The target is a DUF3783 domain-containing protein from Lachnospiraceae.

Target sequence: MRETVLLINFQDAKQLREIKMILLSLKIKMKTIEKKDYLQTIGCLAGMKDMEETQEIYEGEELEKEMMIFSNLRESQLEQILYRIRRNGVRKVDYKAILTDTNKDWNILQLYEELASEHEKMKKNNVQQ

Starting minibinder sequence: MTREELRERLERLRANGAPLRLAPDPGRDRFVVYLIRPTPSGYTKIVFELTEEQVERLLEAAR

All structures and binding effects here are computed, and only experiments could confirm them.

## Candidate 1: Ala23 and Arg30

Q: What happens when two loop residues of the starting binder receive A23D and R30S?

A: The pair is predicted to be neutral. Asp23 gives up alanine's contact with target Glu79, Ser30 only grazes target Arg86, and binder Asp29 loses its salt bridge to that arginine. Removing a positive charge near target Lys92 may offset these losses. The starting design remains the parent, the best so far, on which each new candidate is built.

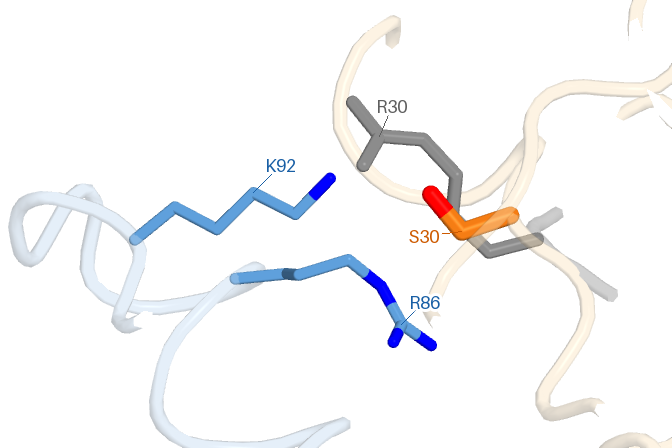
R30S beside target Arg86 and Lys92, with the old side chain gray, the new one orange and target residues blue. Only one of the repeated predictions is pictured each time, with dashes for its possible hydrogen bonds; a bond that most other predictions lack is treated as absent in the text.

## Candidate 2: Tyr34

Q: How does Y34K, in the binder's second strand, fare?

A: Computed binding goes down sharply, and the binder can no longer be placed reliably. Tyr34 lies against target Glu75 and Ile98 and hydrogen-bonds to Glu79. Lysine might seem suited to the glutamates, but it probably covers the hydrophobic Ile98 poorly. The parent is kept.

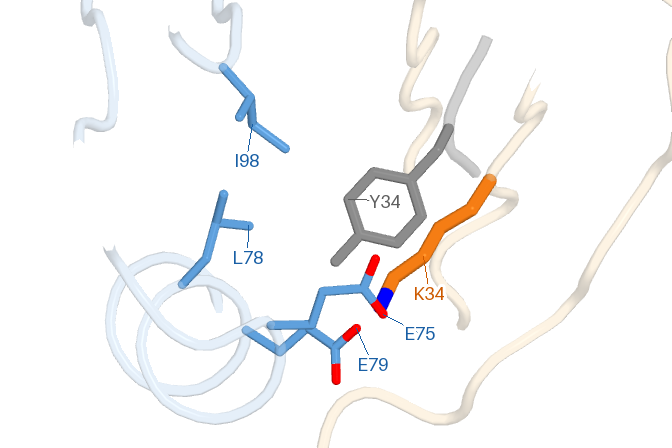
Y34K laid onto the parent's pose, near target Glu75, Glu79 and Ile98.

## Candidate 3: Tyr34 and Lys45

Q: What about Y34D with K45M, in the third strand?

A: This is a large predicted loss, again with no dependable pose. Aspartate would put a negative charge near target Glu75 and Glu79, while methionine cannot form Lys45's salt bridge to Glu75. Either could contribute, and neither is kept.

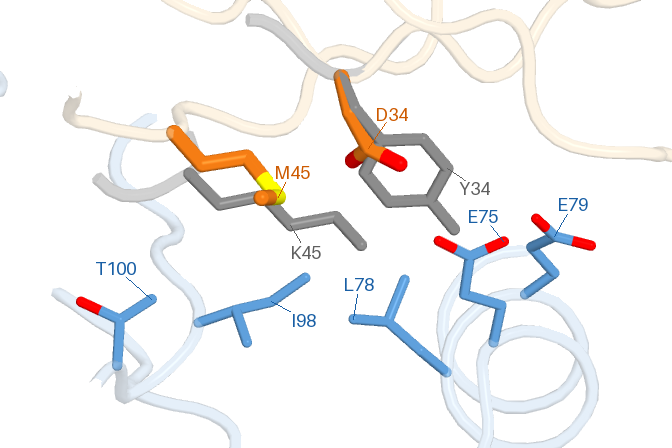
Y34D and K45M laid onto the parent's pose, near target Glu75, Glu79 and Ile98.

## Candidate 4: Val32

Q: What does one extra carbon do in V32I, on the second strand?

A: It is predicted to be beneficial. Valine touches target Leu82, and isoleucine also reaches Glu79, probably fitting that helix more closely. Binder Pro24 and Pro26 settle against Glu79 too, although Ala23 leaves it and Val47 leaves target Leu78. V32I enters the parent.

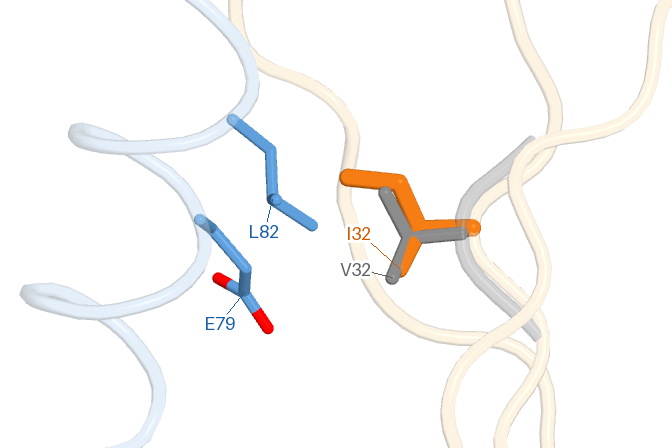
V32I with target Glu79 and Leu82.

## Candidate 5: Gly27

Q: What follows from giving a loop glycine a side chain, with G27E?

A: Predicted binding is reduced. Gly27 hardly meets the target, whereas glutamate rests on target Tyr83 and forms a salt bridge with Arg86. However, binder Pro24 and Pro26 come away from target Glu79. The loop, which already carries Asp25 and Asp29, may accommodate another acid poorly. The edit is dropped.

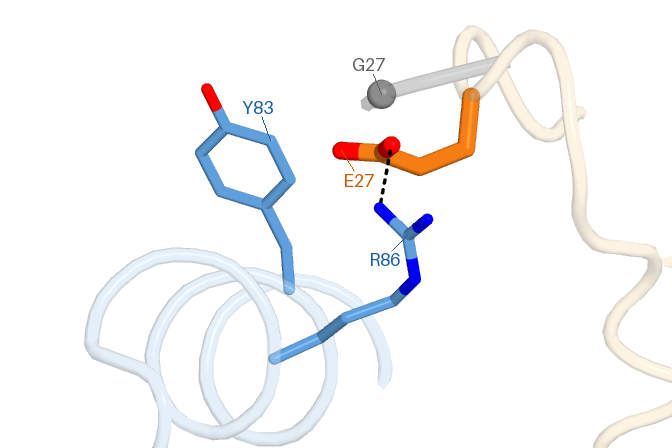
G27E with target Tyr83 and Arg86.

## Candidate 6: Pro19 and Pro24

Q: How does the binder respond to P19E in the first strand and P24N in the following loop?

A: Computed binding goes up. Position 19 makes no lasting target contact before or after. Asn24 replaces proline's packing on target Glu79 with a backbone hydrogen bond, plausibly because it has the amide hydrogen that proline lacks. Binder Tyr34 gains a hydrogen bond to target Glu75, while Arg21 and Lys45 lose their salt bridges to it. The edits cannot be credited separately, and both join the parent.

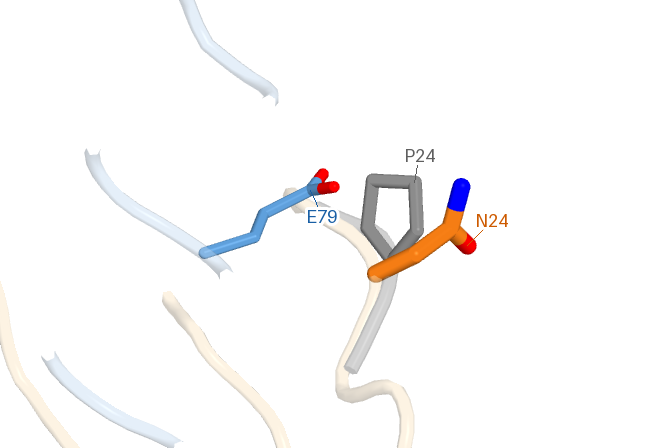
P24N with target Glu79.

## Candidate 7: Ala23 and Asp25

Q: What do A23L and D25N do in that same loop?

A: They are expected to reduce affinity greatly. Leu23 touches target Glu75 and Glu79, as alanine does, and Asn25 trades a salt bridge with target Arg86 for a hydrogen bond. Binder Tyr34 and Glu49 lose hydrogen bonds to target Glu75 and Lys92, respectively. Leucine may crowd the helix, but these contacts hardly explain so large a drop. The parent stands.

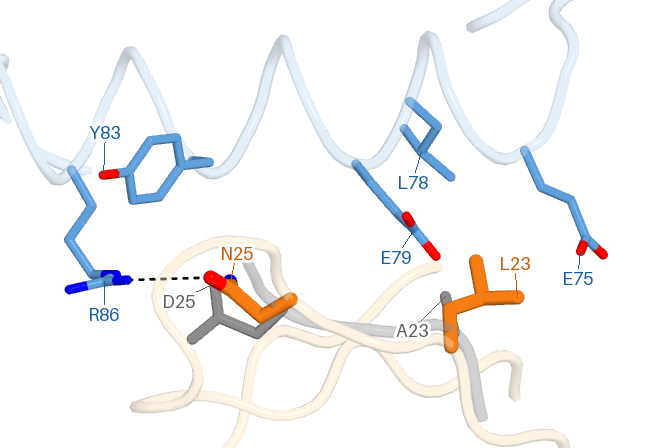
A23L and D25N with target Glu75, Glu79 and Arg86.

## Candidate 8: Tyr34 and Arg37

Q: Where do Y34H and R37Q, both in the second strand, leave the design?

A: They bring a large predicted loss, and the pose becomes uncertain. Histidine keeps a ring but is smaller and more polar than tyrosine, so it may suit target Ile98 less well. Glutamine cannot keep Arg37's salt bridge to target Glu118. Earlier results make position 34 the likelier cause, without isolating it. Both edits are discarded.

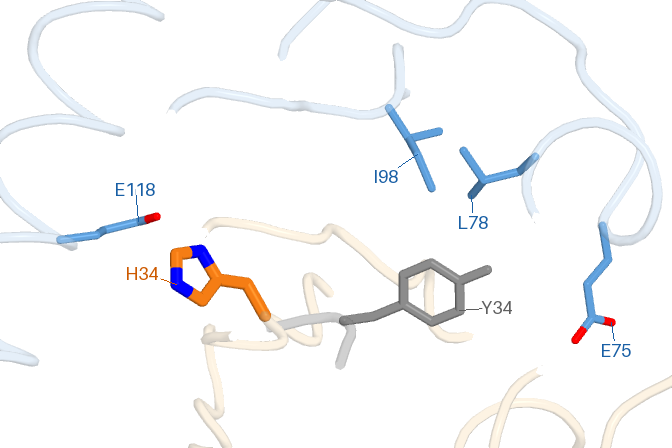
Y34H with target Glu75, Leu78, Ile98 and Glu118.

## Candidate 9: Ala15 and Ala23

Q: What if one loop alanine grows and another shrinks, with A15F and A23G?

A: The pair is expected to enhance affinity. Ala15 has no persistent contact, but phenylalanine lies across target Lys121, Met122 and Asn125, probably burying more nonpolar surface. Gly23 largely withdraws from target Glu75 and Glu79. Binder Ile32 and Tyr34 shift contacts toward Glu79, and Lys45 regains its salt bridge to Glu75. The new ring is an attractive explanation, though it is not tested alone. Both edits are carried forward.

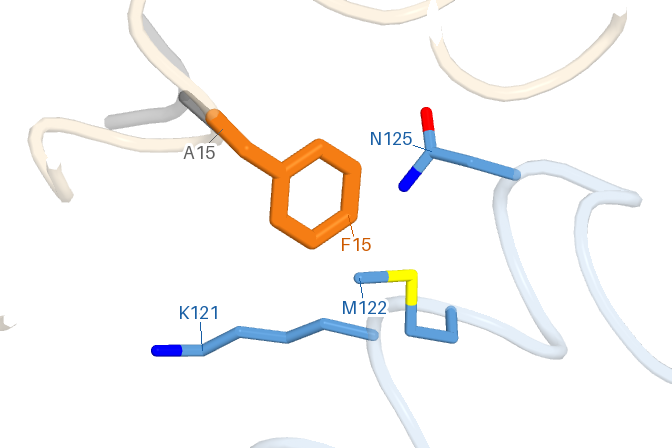
A15F with target Lys121, Met122 and Asn125.

## Candidate 10: Arg37 and Thr44

Q: What is the effect of R37N with the third-strand edit T44V?

A: Predicted binding is essentially unchanged. Asn37 hydrogen-bonds to target Glu114 and Glu118, replacing a salt bridge to Glu118 and removing a positive charge near Lys121. Val44, shaped much like threonine, keeps its contacts with target Thr102 and Trp106, suggesting that the hydroxyl is dispensable. Neither edit is adopted.

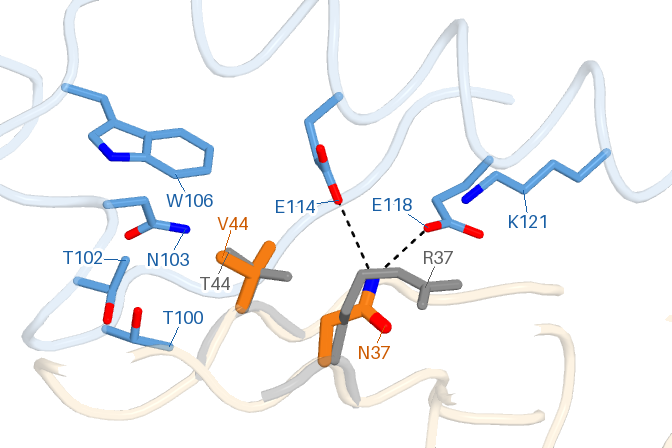
R37N and T44V with target Thr102, Trp106, Glu114, Glu118 and Lys121.

## Candidate 11: Val47

Q: How does V47I, in the third strand, compare with the parent?

A: It is predicted to be neutral. Isoleucine preserves the backbone hydrogen bond to target Lys96 and the packing against Leu78, Lys96 and Ile98, and it also reaches Phe70. There seems to be room for the extra carbon but little reward. Val47 stays.

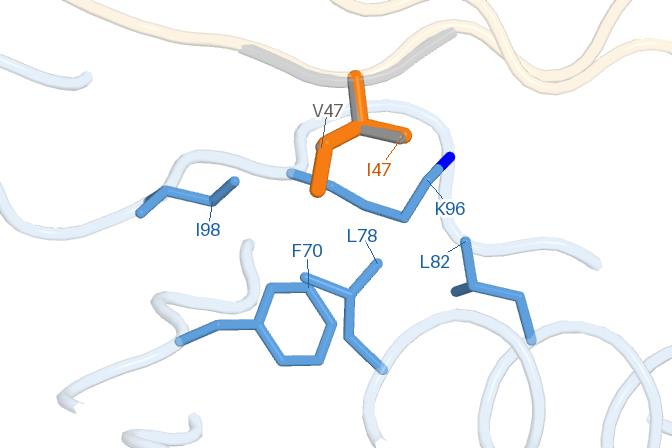
V47I with target Phe70, Leu78, Lys96 and Ile98.

## Candidate 12: Arg21 and Tyr34

Q: What comes of pairing R21H, in the first strand, with Y34I?

A: Computed binding holds about level. His21 touches and hydrogen-bonds to target Glu75 in place of a salt bridge. Ile34 loses tyrosine's contacts with target Glu75 and Glu79 but still covers Ile98. Set beside the lysine, aspartate and histidine variants, this suggests that hydrophobic character matters most at position 34, although His21 may be compensating. The parent is retained.

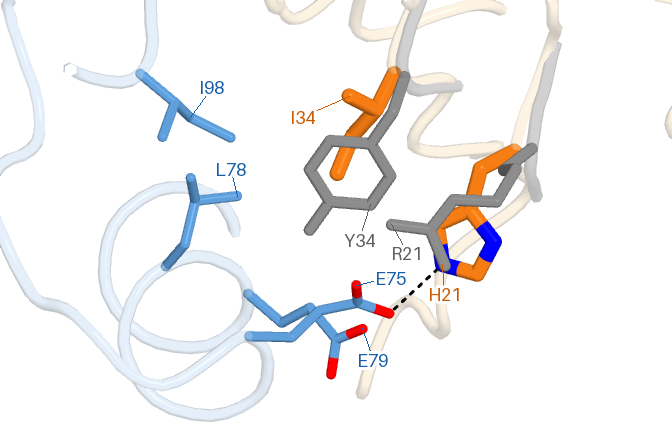
R21H and Y34I with target Glu75, Glu79 and Ile98.

## Candidate 13: Asp25

Q: What does the loop edit D25S do on its own?

A: Predicted binding barely moves. Serine gives up the salt bridge to target Arg86, and binder Glu49 loses its own as well. Binder Pro26 and Asp29 make new contacts with that arginine, which may compensate. Asp25 stays, though its charge appears dispensable.

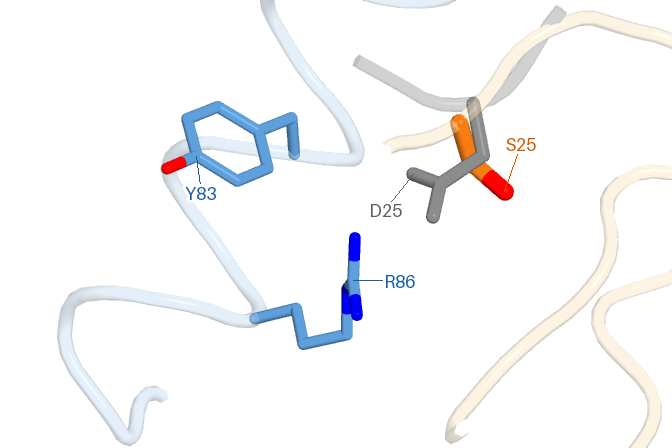
D25S with target Tyr83 and Arg86.

## Candidate 14: Arg57

Q: What happens when R57A trims a side chain on the binder's second helix?

A: There is no clear predicted gain or loss. Alanine loses target Asn126 but still touches Val127, whose backbone gains a hydrogen bond from binder Gln54. The long arginine seems to add little at this edge of the site. The edit is not taken up.

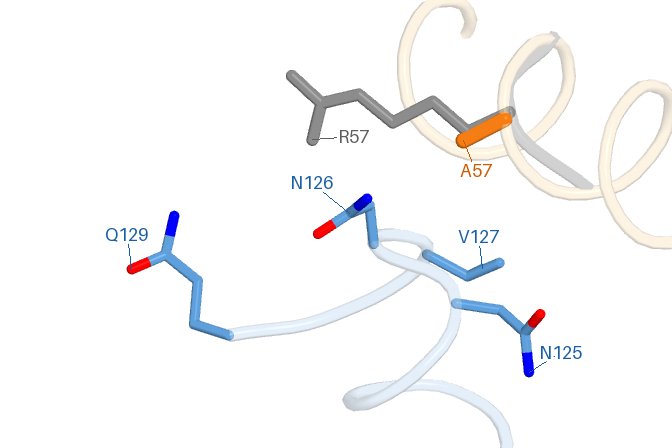
R57A with target Asn126 and Val127.

## Candidate 15: Thr39 and Leu58

Q: How do T39N, in a loop, and L58K, on the second helix, fare together?

A: They are predicted to be deleterious. Asn39 keeps a hydrogen bond to target Thr102 but loses threonine's packing there. Lys58 stays against target Met122 and hydrogen-bonds to its backbone and to Asn125, while leaving Val127. The new polar bonds may not repay the lost nonpolar contact, but either edit could be responsible. Both are dropped.

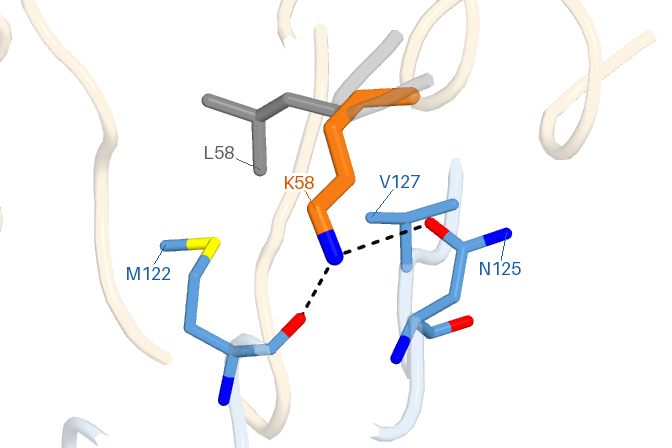
L58K with target Met122, Asn125 and Val127.

## Candidate 16: Asp25 and Gly27

Q: What happens when D25N and G27E, each seen before, are combined?

A: The combination is predicted to be neutral. The salt bridge to target Arg86 passes from position 25 to Glu27, which also touches Tyr83, while binder Pro26 leaves target Glu79 and Tyr83. Unlike G27E alone, this moves a negative charge without adding one, which may explain the difference, though the parent has also changed since then. The result points toward A23L as the main problem in candidate 7. Neither edit is kept.

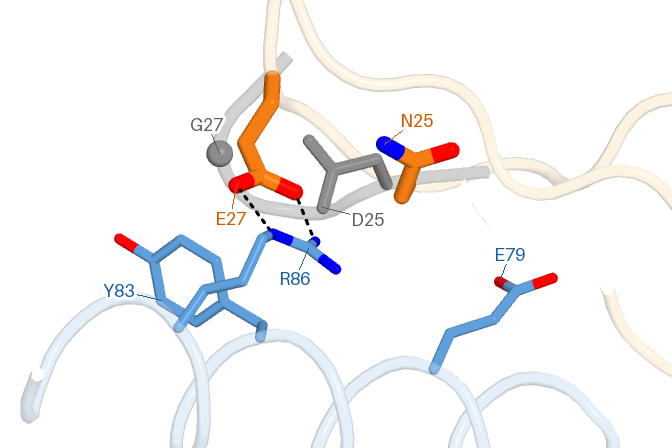
D25N and G27E with target Glu79, Tyr83 and Arg86.

## Candidate 17: Arg21 and Arg37

Q: What is the result of replacing two strand arginines, with R21S and R37L?

A: Predicted binding is about the same. The salt bridges to target Glu75 and Glu118 disappear, as does binder Glu49's to target Lys96. Leu37 instead rests against Glu118, and binder Leu35 and Thr44 gain contacts with target Met122 and Glu114, respectively. Neither arginine looks essential, perhaps because exposed salt bridges compete with water. The parent carries on.

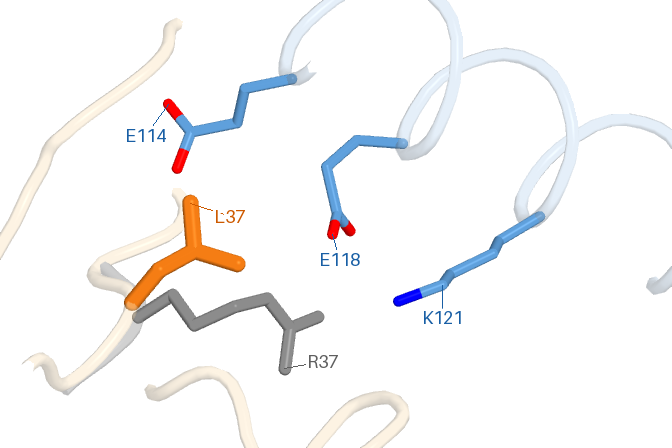
R37L with target Glu114, Glu118 and Lys121.

## Candidate 18: Arg30 and Phe48

Q: What about R30V in a loop and F48Y in the third strand?

A: Computed binding shows little change. Val30 still touches target Arg86 without bringing a like charge, although binder Asp29 loses its salt bridge there. Tyr48 keeps the ring against target His119, Met122 and Gln128, exchanging packing on Glu118 for a hydrogen bond to its backbone. Either ring seems acceptable, and the parent stays.

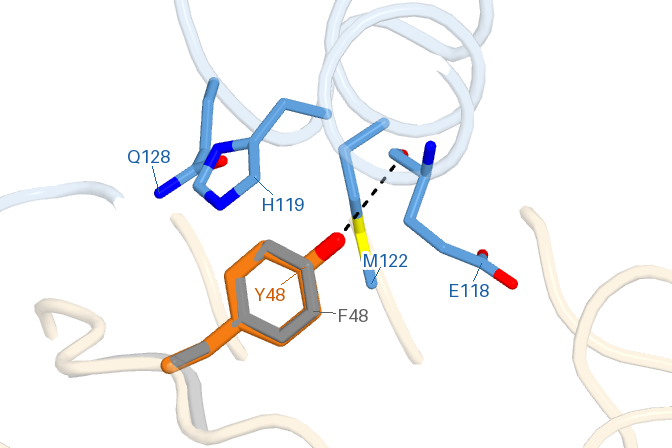
F48Y with target Glu118, His119, Met122 and Gln128.

## Candidate 19: Thr44 and Val47

Q: How does the third strand respond to T44Y and V47Y?

A: Computed binding goes down. Tyr44 gains hydrogen bonds to target Glu114 and Glu118 but leaves Thr102, as do binder Thr39 and Ser41. Tyr47 reaches target Phe70 and Leu82 but loses Ile98 and the backbone hydrogen bond to Lys96. One or both rings probably push the strand out of place, and neither is kept.

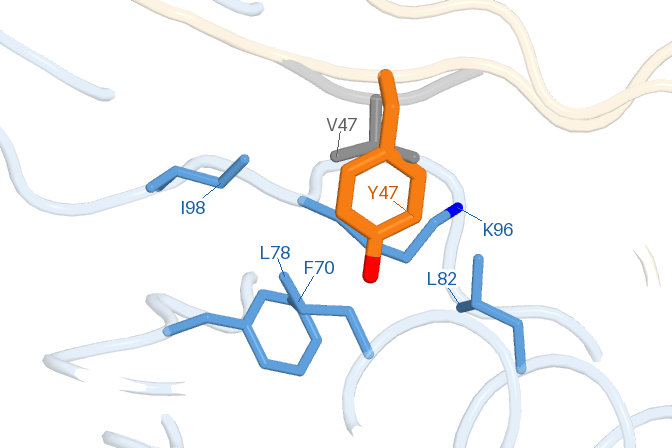
V47Y with target Phe70, Leu78, Leu82, Lys96 and Ile98.

## What this target wants

The best design is candidate 9, which carries A15F, P19E, A23G, P24N and V32I. Its predicted binding is greatly improved over the start, and its interface is modelled with confidence.

Final sequence: MTREELRERLERLRFNGAELRLGNDPGRDRFIVYLIRPTPSGYTKIVFELTEEQVERLLEAAR

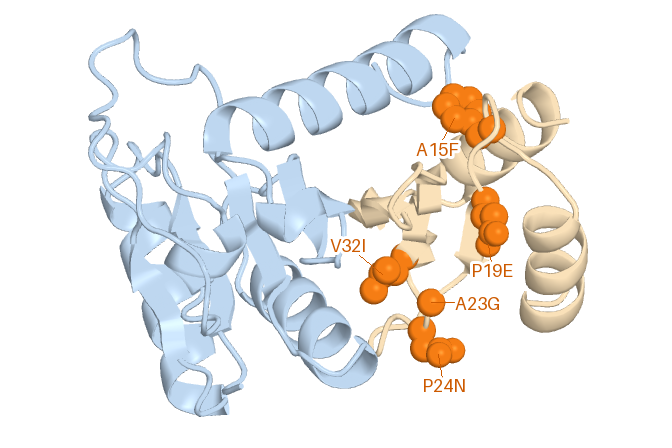
The final complex, with the target pale blue, the binder pale orange and side chains that differ from the start as orange spheres.

The predictions favor a binder whose third strand pairs with the target's, through backbone hydrogen bonds from Lys45 and Val47 to target Ile98 and Lys96. Compact side chains suit this strand: threonine or valine at 44, and valine or isoleucine at 47. An aromatic ring at binder position 48 covers target His119 and Met122, and the loop from Thr39 to Gly42 holds target Thr102.

Alongside, the predictions favor a hydrophobic residue at binder position 34 over target Ile98, and isoleucine at 32 against the helix bearing target Glu79. With less certainty, since these edits come in pairs, they favor phenylalanine at 15 and leucine at 58 near target Met122, glycine at 23, and a backbone hydrogen-bond donor at 24. Binder positions 21, 25, 30, 37 and 57 tolerate losing their charges.

The predictions argue against charged or strongly polar replacements at 34, an extra acid at 27, tyrosines at 44 and 47 together, and probably leucine at 23. Here a new salt bridge or hydrogen bond seems worth little if it disturbs the close fit around it.